Biochemist: The target is ribosome modulation factor from Alloalcanivorax: MFEPTFEPTRDPFEKAYNRGCMWGMAGGGVGQCPYLDEALAEWWVQGWEAGAAAWRDRREPATSRDV

The starting minibinder is: NHLSPKERRDRRFEREFMRIAREVRRAMRRIVGVDVSLEDVYDFFKDLVSLSEEDLRRTARKLKEALGSEGEAFVKMLELAIEVKRAQ

Modelled complex:
């Protein structure tokens, strides 16, 4: 895999939130959280919830025939 | 400059990754309201490469079904991860 150089994210909690958010957007499971540290994991999970909610809200719930 | 075949593939992957990563950033800002850095996208990409090819393909199908065109940047990132795994 190539090894690019990027400007680093300065806030580790922001990074954790962003990683979770992209994972949730992609439909990944919350059980795949990479963090052992409880504080970082909490931020990752909150990001994951935001990302997962974005695509869940776009799906119409499976319901009986309405209208 | 004269580049080896490996160096040409690496630069092509880098350009393609950067293009898709910028699309992911735009999608995150538009859909979720979150500004992610390119480093964050790269770390997310590494997380994807750790998945099996089967899981990546299944995830891409689910994304297309759920988000349609709004998920396109993420589907492209998943497909790029599959390409990296196959090149190993």

Structural biologist: Every structure and binding effect here is computed, with nothing measured.

Biochemist: Binder Val41 touches target Met22, and binder Phe74 touches Met22, Met25 and Ala26. Is binding diminished in the V41R+F74Y mutant?

Structural biologist: No, it is predicted to be undiminished. Arg41 still touches target Met22, and Tyr74 hydrogen-bonds to that residue's backbone, without evident benefit. The start remains our reference.

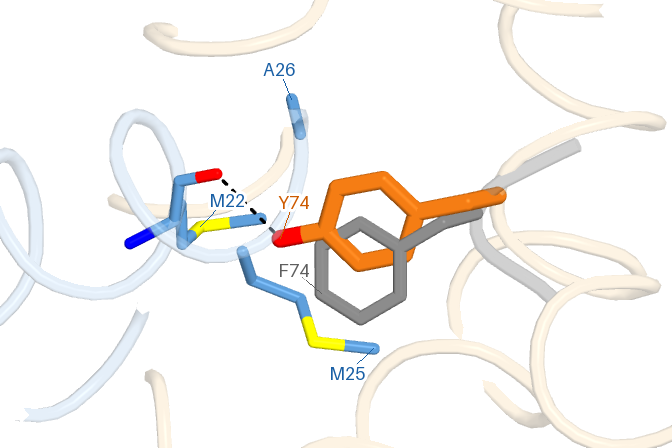
F74Y, with the old side chain gray, the new one orange, and target Met22, Met25 and Ala26 blue. Throughout, dashed lines are the polar contacts of just the one model drawn; a bond that most other predictions lack is treated as absent in the text.

Biochemist: Leu38 contacts target Phe6, and Leu67 target Trp55 and Arg58. Does L38I+L67F leave binding better or worse?

Structural biologist: Better, by prediction, making this the reference. Ile38 loses steady contact, but Phe67 adds target Met25 and Ala54, its ring probably filling that patch more fully.

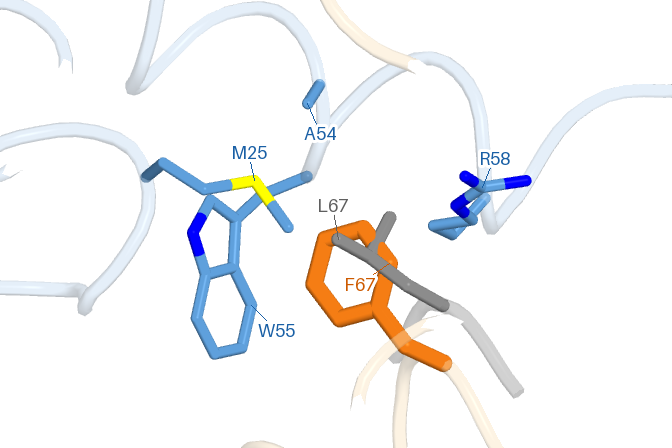
L67F beside target Met25, Ala54, Trp55 and Arg58.

Biochemist: Ile38 lacks a steady partner, Glu39 pairs with target Arg10 and Lys15, and Asp47 with target Arg19 while touching Trp23. What is the impact of I38L+E39S+D47F?

Structural biologist: Predicted binding strength increases, so all three carry forward. Leu38 and Ser39 touch target Phe6, and Phe47 meets target Trp23 and Gln32. No single mutation can take the credit.

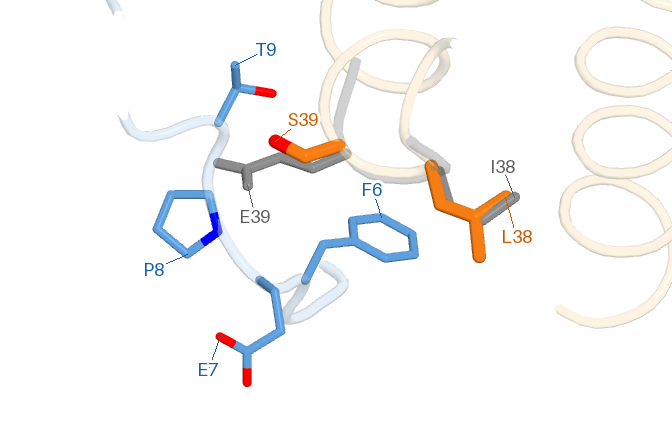
E39S+I38L near target Phe6, Pro8 and Thr9, with the old binder overlaid on the new pose.

Biochemist: Leu38 rests on target Phe6, and Phe74 on target Met22, Met25 and Ala26. Does L38K+F74I strengthen, weaken or preserve binding?

Structural biologist: Weakens, by this estimate. Lys38 keeps its contact, but Ile74 loses target Met22, perhaps leaving a hydrophobic gap.

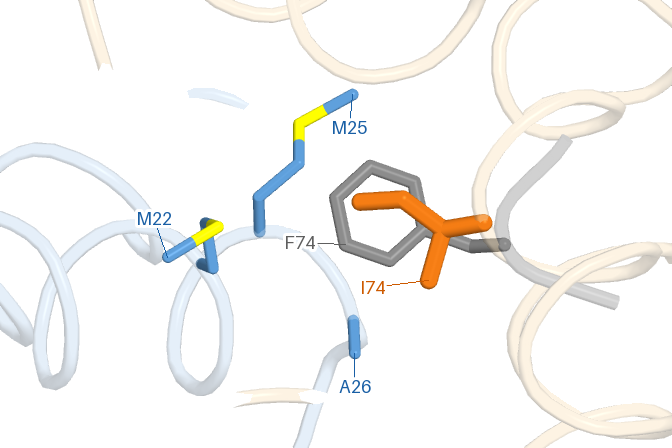
F74I beside target Met22, Met25 and Ala26.

Biochemist: Phe47 touches target Trp23 and Gln32, and Thr59 target Ala26. Briefly: F47D+T59L and binding?

Structural biologist: A predicted improvement, and the new reference. Asp47 regains its salt bridge to target Arg19, while Leu59, on binder helix 3, covers target Gly27. Charge pairing and hydrophobic packing may both contribute.

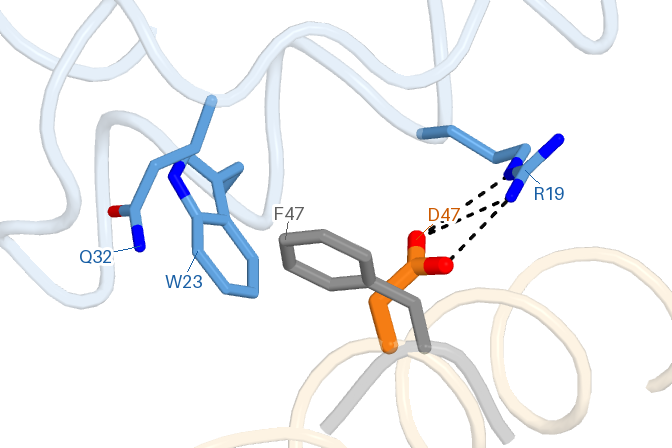
F47D beside target Arg19, Trp23 and Gln32.

Biochemist: Phe44 contacts target Met22, Trp23 and Ala26; binder Phe67 spans Met25, Ala54, Trp55 and Arg58. Would I regret ordering F44L+F67L?

Structural biologist: Probably; predicted binding gets far worse. Leu44 loses target Ala26, and Leu67 retains only target Arg58. The leucines seem too small to replace both rings.

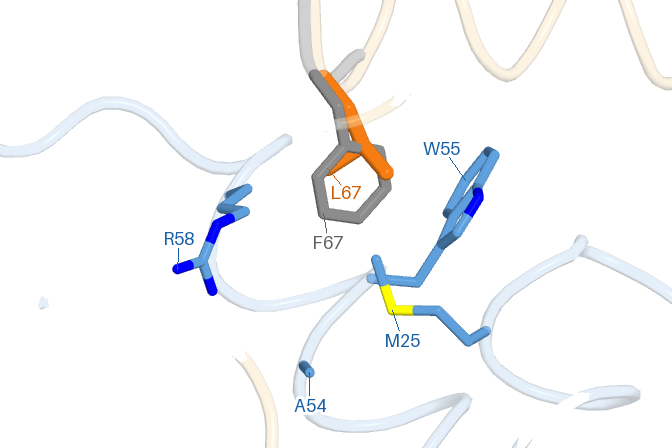
F67L beside target Met25, Ala54, Trp55 and Arg58.

Biochemist: Ile31 touches target Met25, and loop residue Val34 target Cys21. Does I31L+V34R diminish binding?

Structural biologist: No, modelled binding is about equal, so the reference stays. Leu31 keeps its contact, and Arg34 adds target Tyr17 and a hydrogen bond to Asn18. Lost bonds to target Lys15 may offset that.

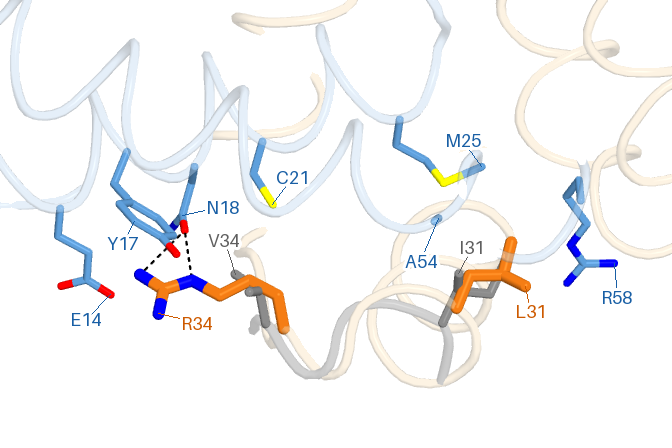
I31L+V34R near target Tyr17, Asn18, Cys21 and Met25.

Biochemist: Asp47 pairs with target Arg19, and Phe67 lies between target Met25 and Trp55. Is binding better or worse with D47F+F67R?

Structural biologist: Far worse, as modelled. Phe47 forfeits the salt bridge. Arg67 hydrogen-bonds to the backbone of target Met25 and Ala54, apparently a poor exchange for aromatic packing.

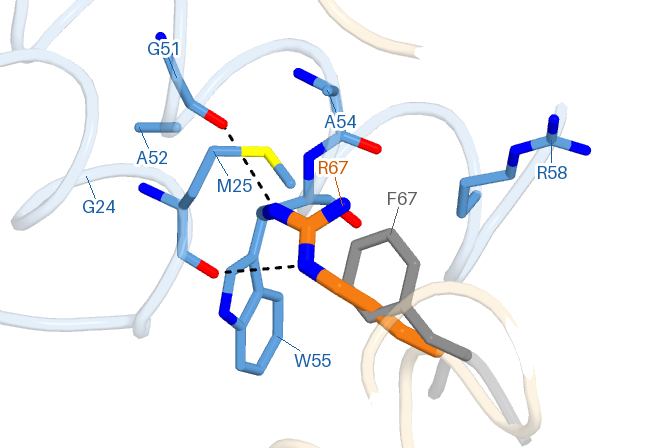
F67R beside target Met25, Ala54, Trp55 and Arg58.

Biochemist: Val36 touches target Asn18 and Met22, Leu63 target Ala26 and Trp55, and Phe67 the adjoining patch. How does V36G+L63S+F67K affect binding?

Structural biologist: Computed binding strength decreases. Gly36 only grazes target Asn18, and Lys67 target Arg58. Ser63 hydrogen-bonds to the backbone of target Ala26, probably too little to repay the lost packing.

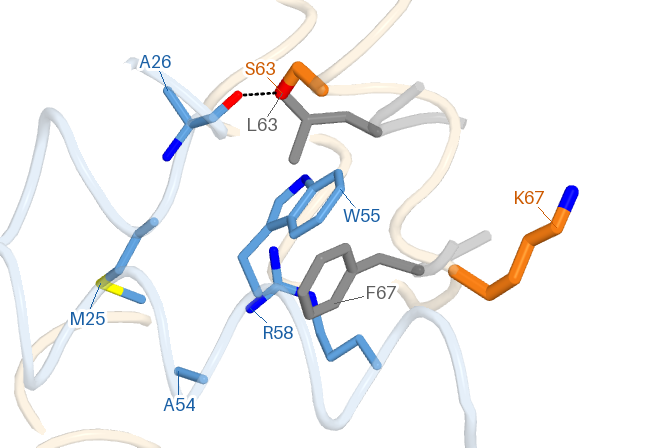
L63S+F67K near target Met25, Ala26, Trp55 and Arg58.

Biochemist: Tyr42 contacts target Met1, Phe2, Pro4 and Phe6, and Leu48 target Trp23. What is your best estimate for Y42R+L48I?

Structural biologist: Binding is preserved, by this estimate, and the reference stands. Ile48 keeps its partner, but Arg42 has no steady one, and binder helix 1 loses target Phe2. The contacts don't explain this tolerance.

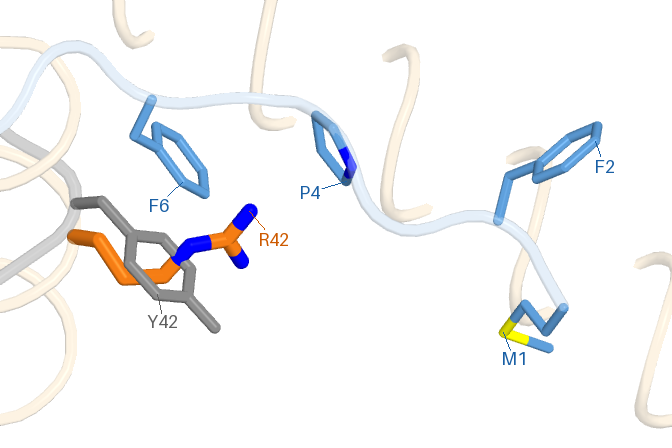
Y42R beside target Met1, Phe2, Pro4 and Phe6.

Biochemist: Asp47 pairs with target Arg19, and Leu63 meets target Ala26 and Trp55. Briefly: D47F+L63W and binding?

Structural biologist: A large predicted impairment. The salt bridge goes, and Trp63 trades target Trp55 for Met25. Its bulk may fit poorly, since an earlier reference accommodates Phe47.

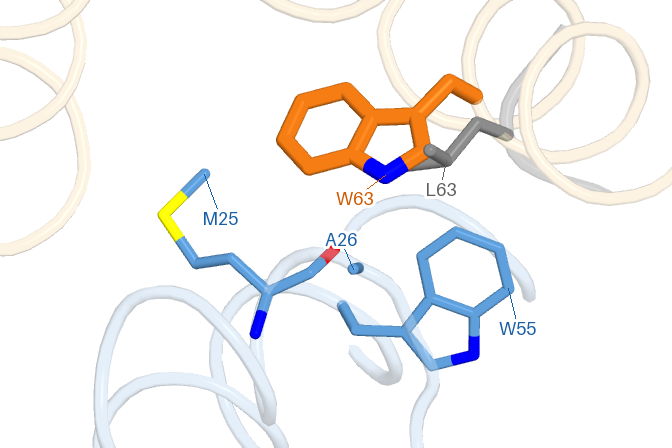
L63W beside target Met25, Ala26 and Trp55.

Biochemist: Tyr42 hydrogen-bonds to target Phe2, Phe44 covers target Met22, Trp23 and Ala26, and Phe67 adjoins target Trp55. Would I regret Y42W+F44M+F67W?

Structural biologist: Probably; expected binding is much worse. Trp67 keeps the same partners, Trp42 loses the hydrogen bond, and Met44 holds only target Met22. Losing the ring at 44 is a plausible cause, though not isolated.

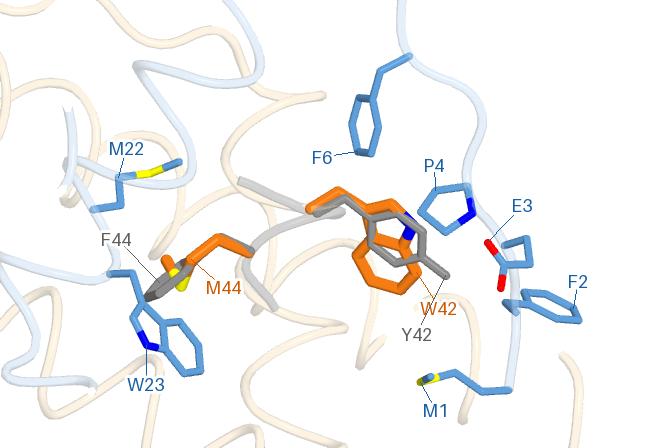
Y42W+F44M near target Phe2, Pro4, Phe6, Met22 and Trp23.

Biochemist: Phe67 sits against target Ala54 and Trp55, and Glu70 pairs with target Arg58. Is binding diminished in F67Y+E70Q?

Structural biologist: Yes, in the prediction. Tyr67 hydrogen-bonds to the backbone of target Trp55 but loses Ala54, while Gln70 replaces the salt bridge with a hydrogen bond. Either exchange could be responsible.

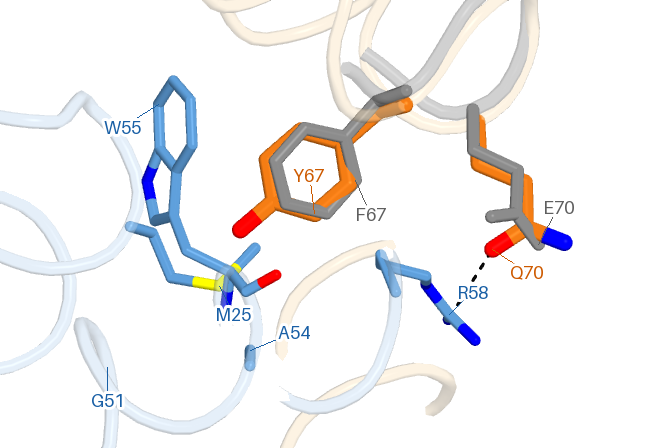
F67Y+E70Q near target Met25, Ala54, Trp55 and Arg58.

Biochemist: Val32 touches target Cys21, and Phe44 target Met22, Trp23 and Ala26. Tell me whether V32E+F44D binds better or worse.

Structural biologist: Far worse, by prediction. Glu32 adds target Met25, and Asp44 pairs with target Arg19 but abandons Trp23 and Ala26. Burying carboxylates against this hydrophobic surface is probably costly.

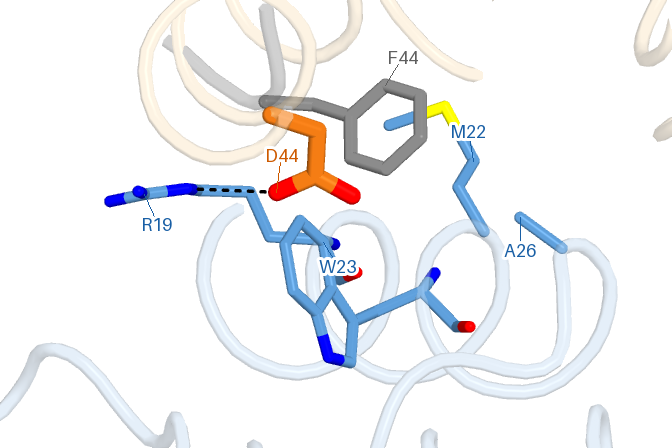
F44D beside target Arg19, Met22, Trp23 and Ala26.

Biochemist: Val32 meets target Cys21, Tyr42 the target's N-terminal loop, and Leu63 target Ala26 and Trp55. Identify the impact of V32I+Y42M+L63Y.

Structural biologist: Predicted binding strength falls sharply. Met42 loses steady contact, while Ile32 adds target Met25 and Ala54, and binder Tyr63 also reaches Met25. Those gains may reflect crowding rather than a better fit.

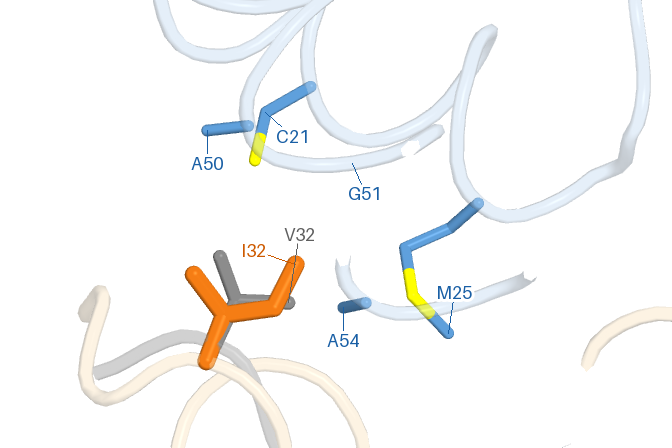
V32I beside target Cys21, Met25 and Ala54.

Biochemist: Phe45 touches target Met1, and Leu59 target Gly27. Does F45H+L59A strengthen, weaken or preserve binding?

Structural biologist: Weakens, by this estimate. His45 has no steady partner, and Ala59 only brushes target Ala26, suggesting a loss of useful hydrophobic surface.

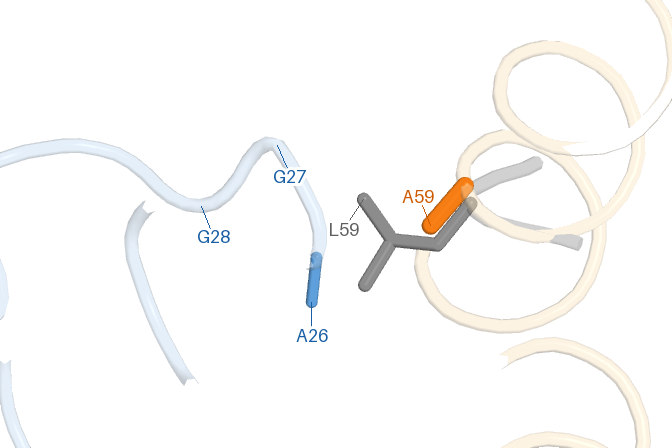
L59A beside target Ala26, Gly27 and Gly28.

Biochemist: Asp47 pairs with target Arg19, Leu59 covers target Gly27, and Phe67 fills the patch by target Trp55. Briefly: D47F+L59I+F67R?

Structural biologist: It greatly impairs modelled binding. Phe47 loses the salt bridge, Ile59 shifts to target Trp23, and Arg67 keeps target Trp55 but approaches Arg58, where like charges probably repel.

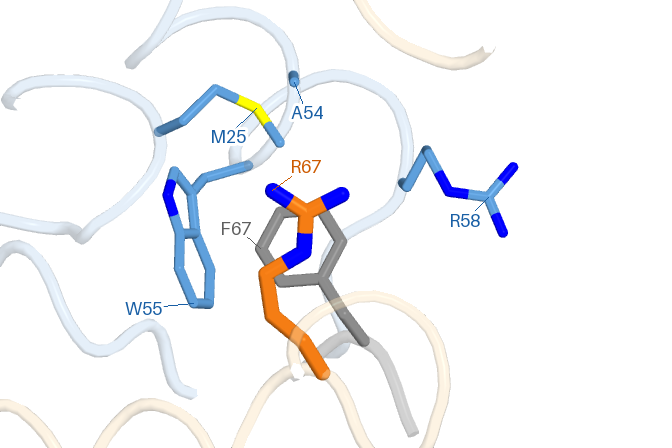
F67R beside target Met25, Ala54, Trp55 and Arg58.

Biochemist: Which design is best overall?

Structural biologist: The one carrying E39S+T59L+L67F, predicted to bind far better than the start, with a confidently modelled interface: NHLSPKERRDRRFEREFMRIAREVRRAMRRIVGVDVSLSDVYDFFKDLVSLSEEDLRRLARKLKEAFGSEGEAFVKMLELAIEVKRAQ

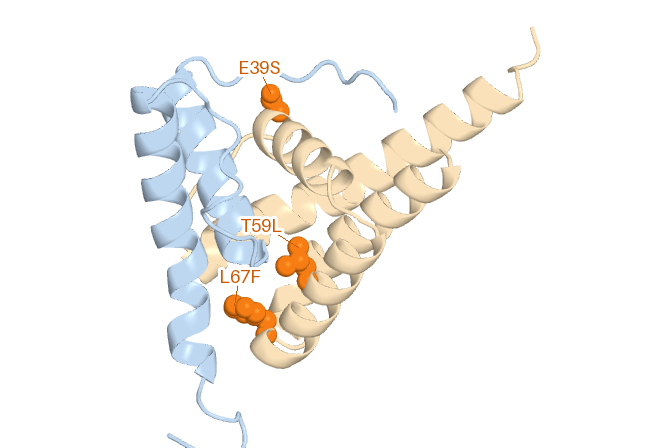
The final complex, with the target pale blue, the binder pale orange, and side chains differing from the start as orange spheres.

Biochemist: So what does this target want from a binder?

Structural biologist: The predictions favor hydrophobic coverage of target Met22, Trp23, Met25, Ala26 and Trp55, using phenylalanines at binder positions 44, 67 and 74, with leucines at 59 and 63 alongside. Around that core, the best design pairs Asp40 and Asp43 with target Lys15, Asp47 with target Arg19, and Glu70 with target Arg58. Binder Tyr42 looks replaceable despite its many contacts.

Because the mutations come in groups, individual preferences are inferences. Still, the predictions favor avoiding smaller or charged residues at 44 and 67, bulky aromatics at 63, and new hydrogen bonds bought at the expense of core packing.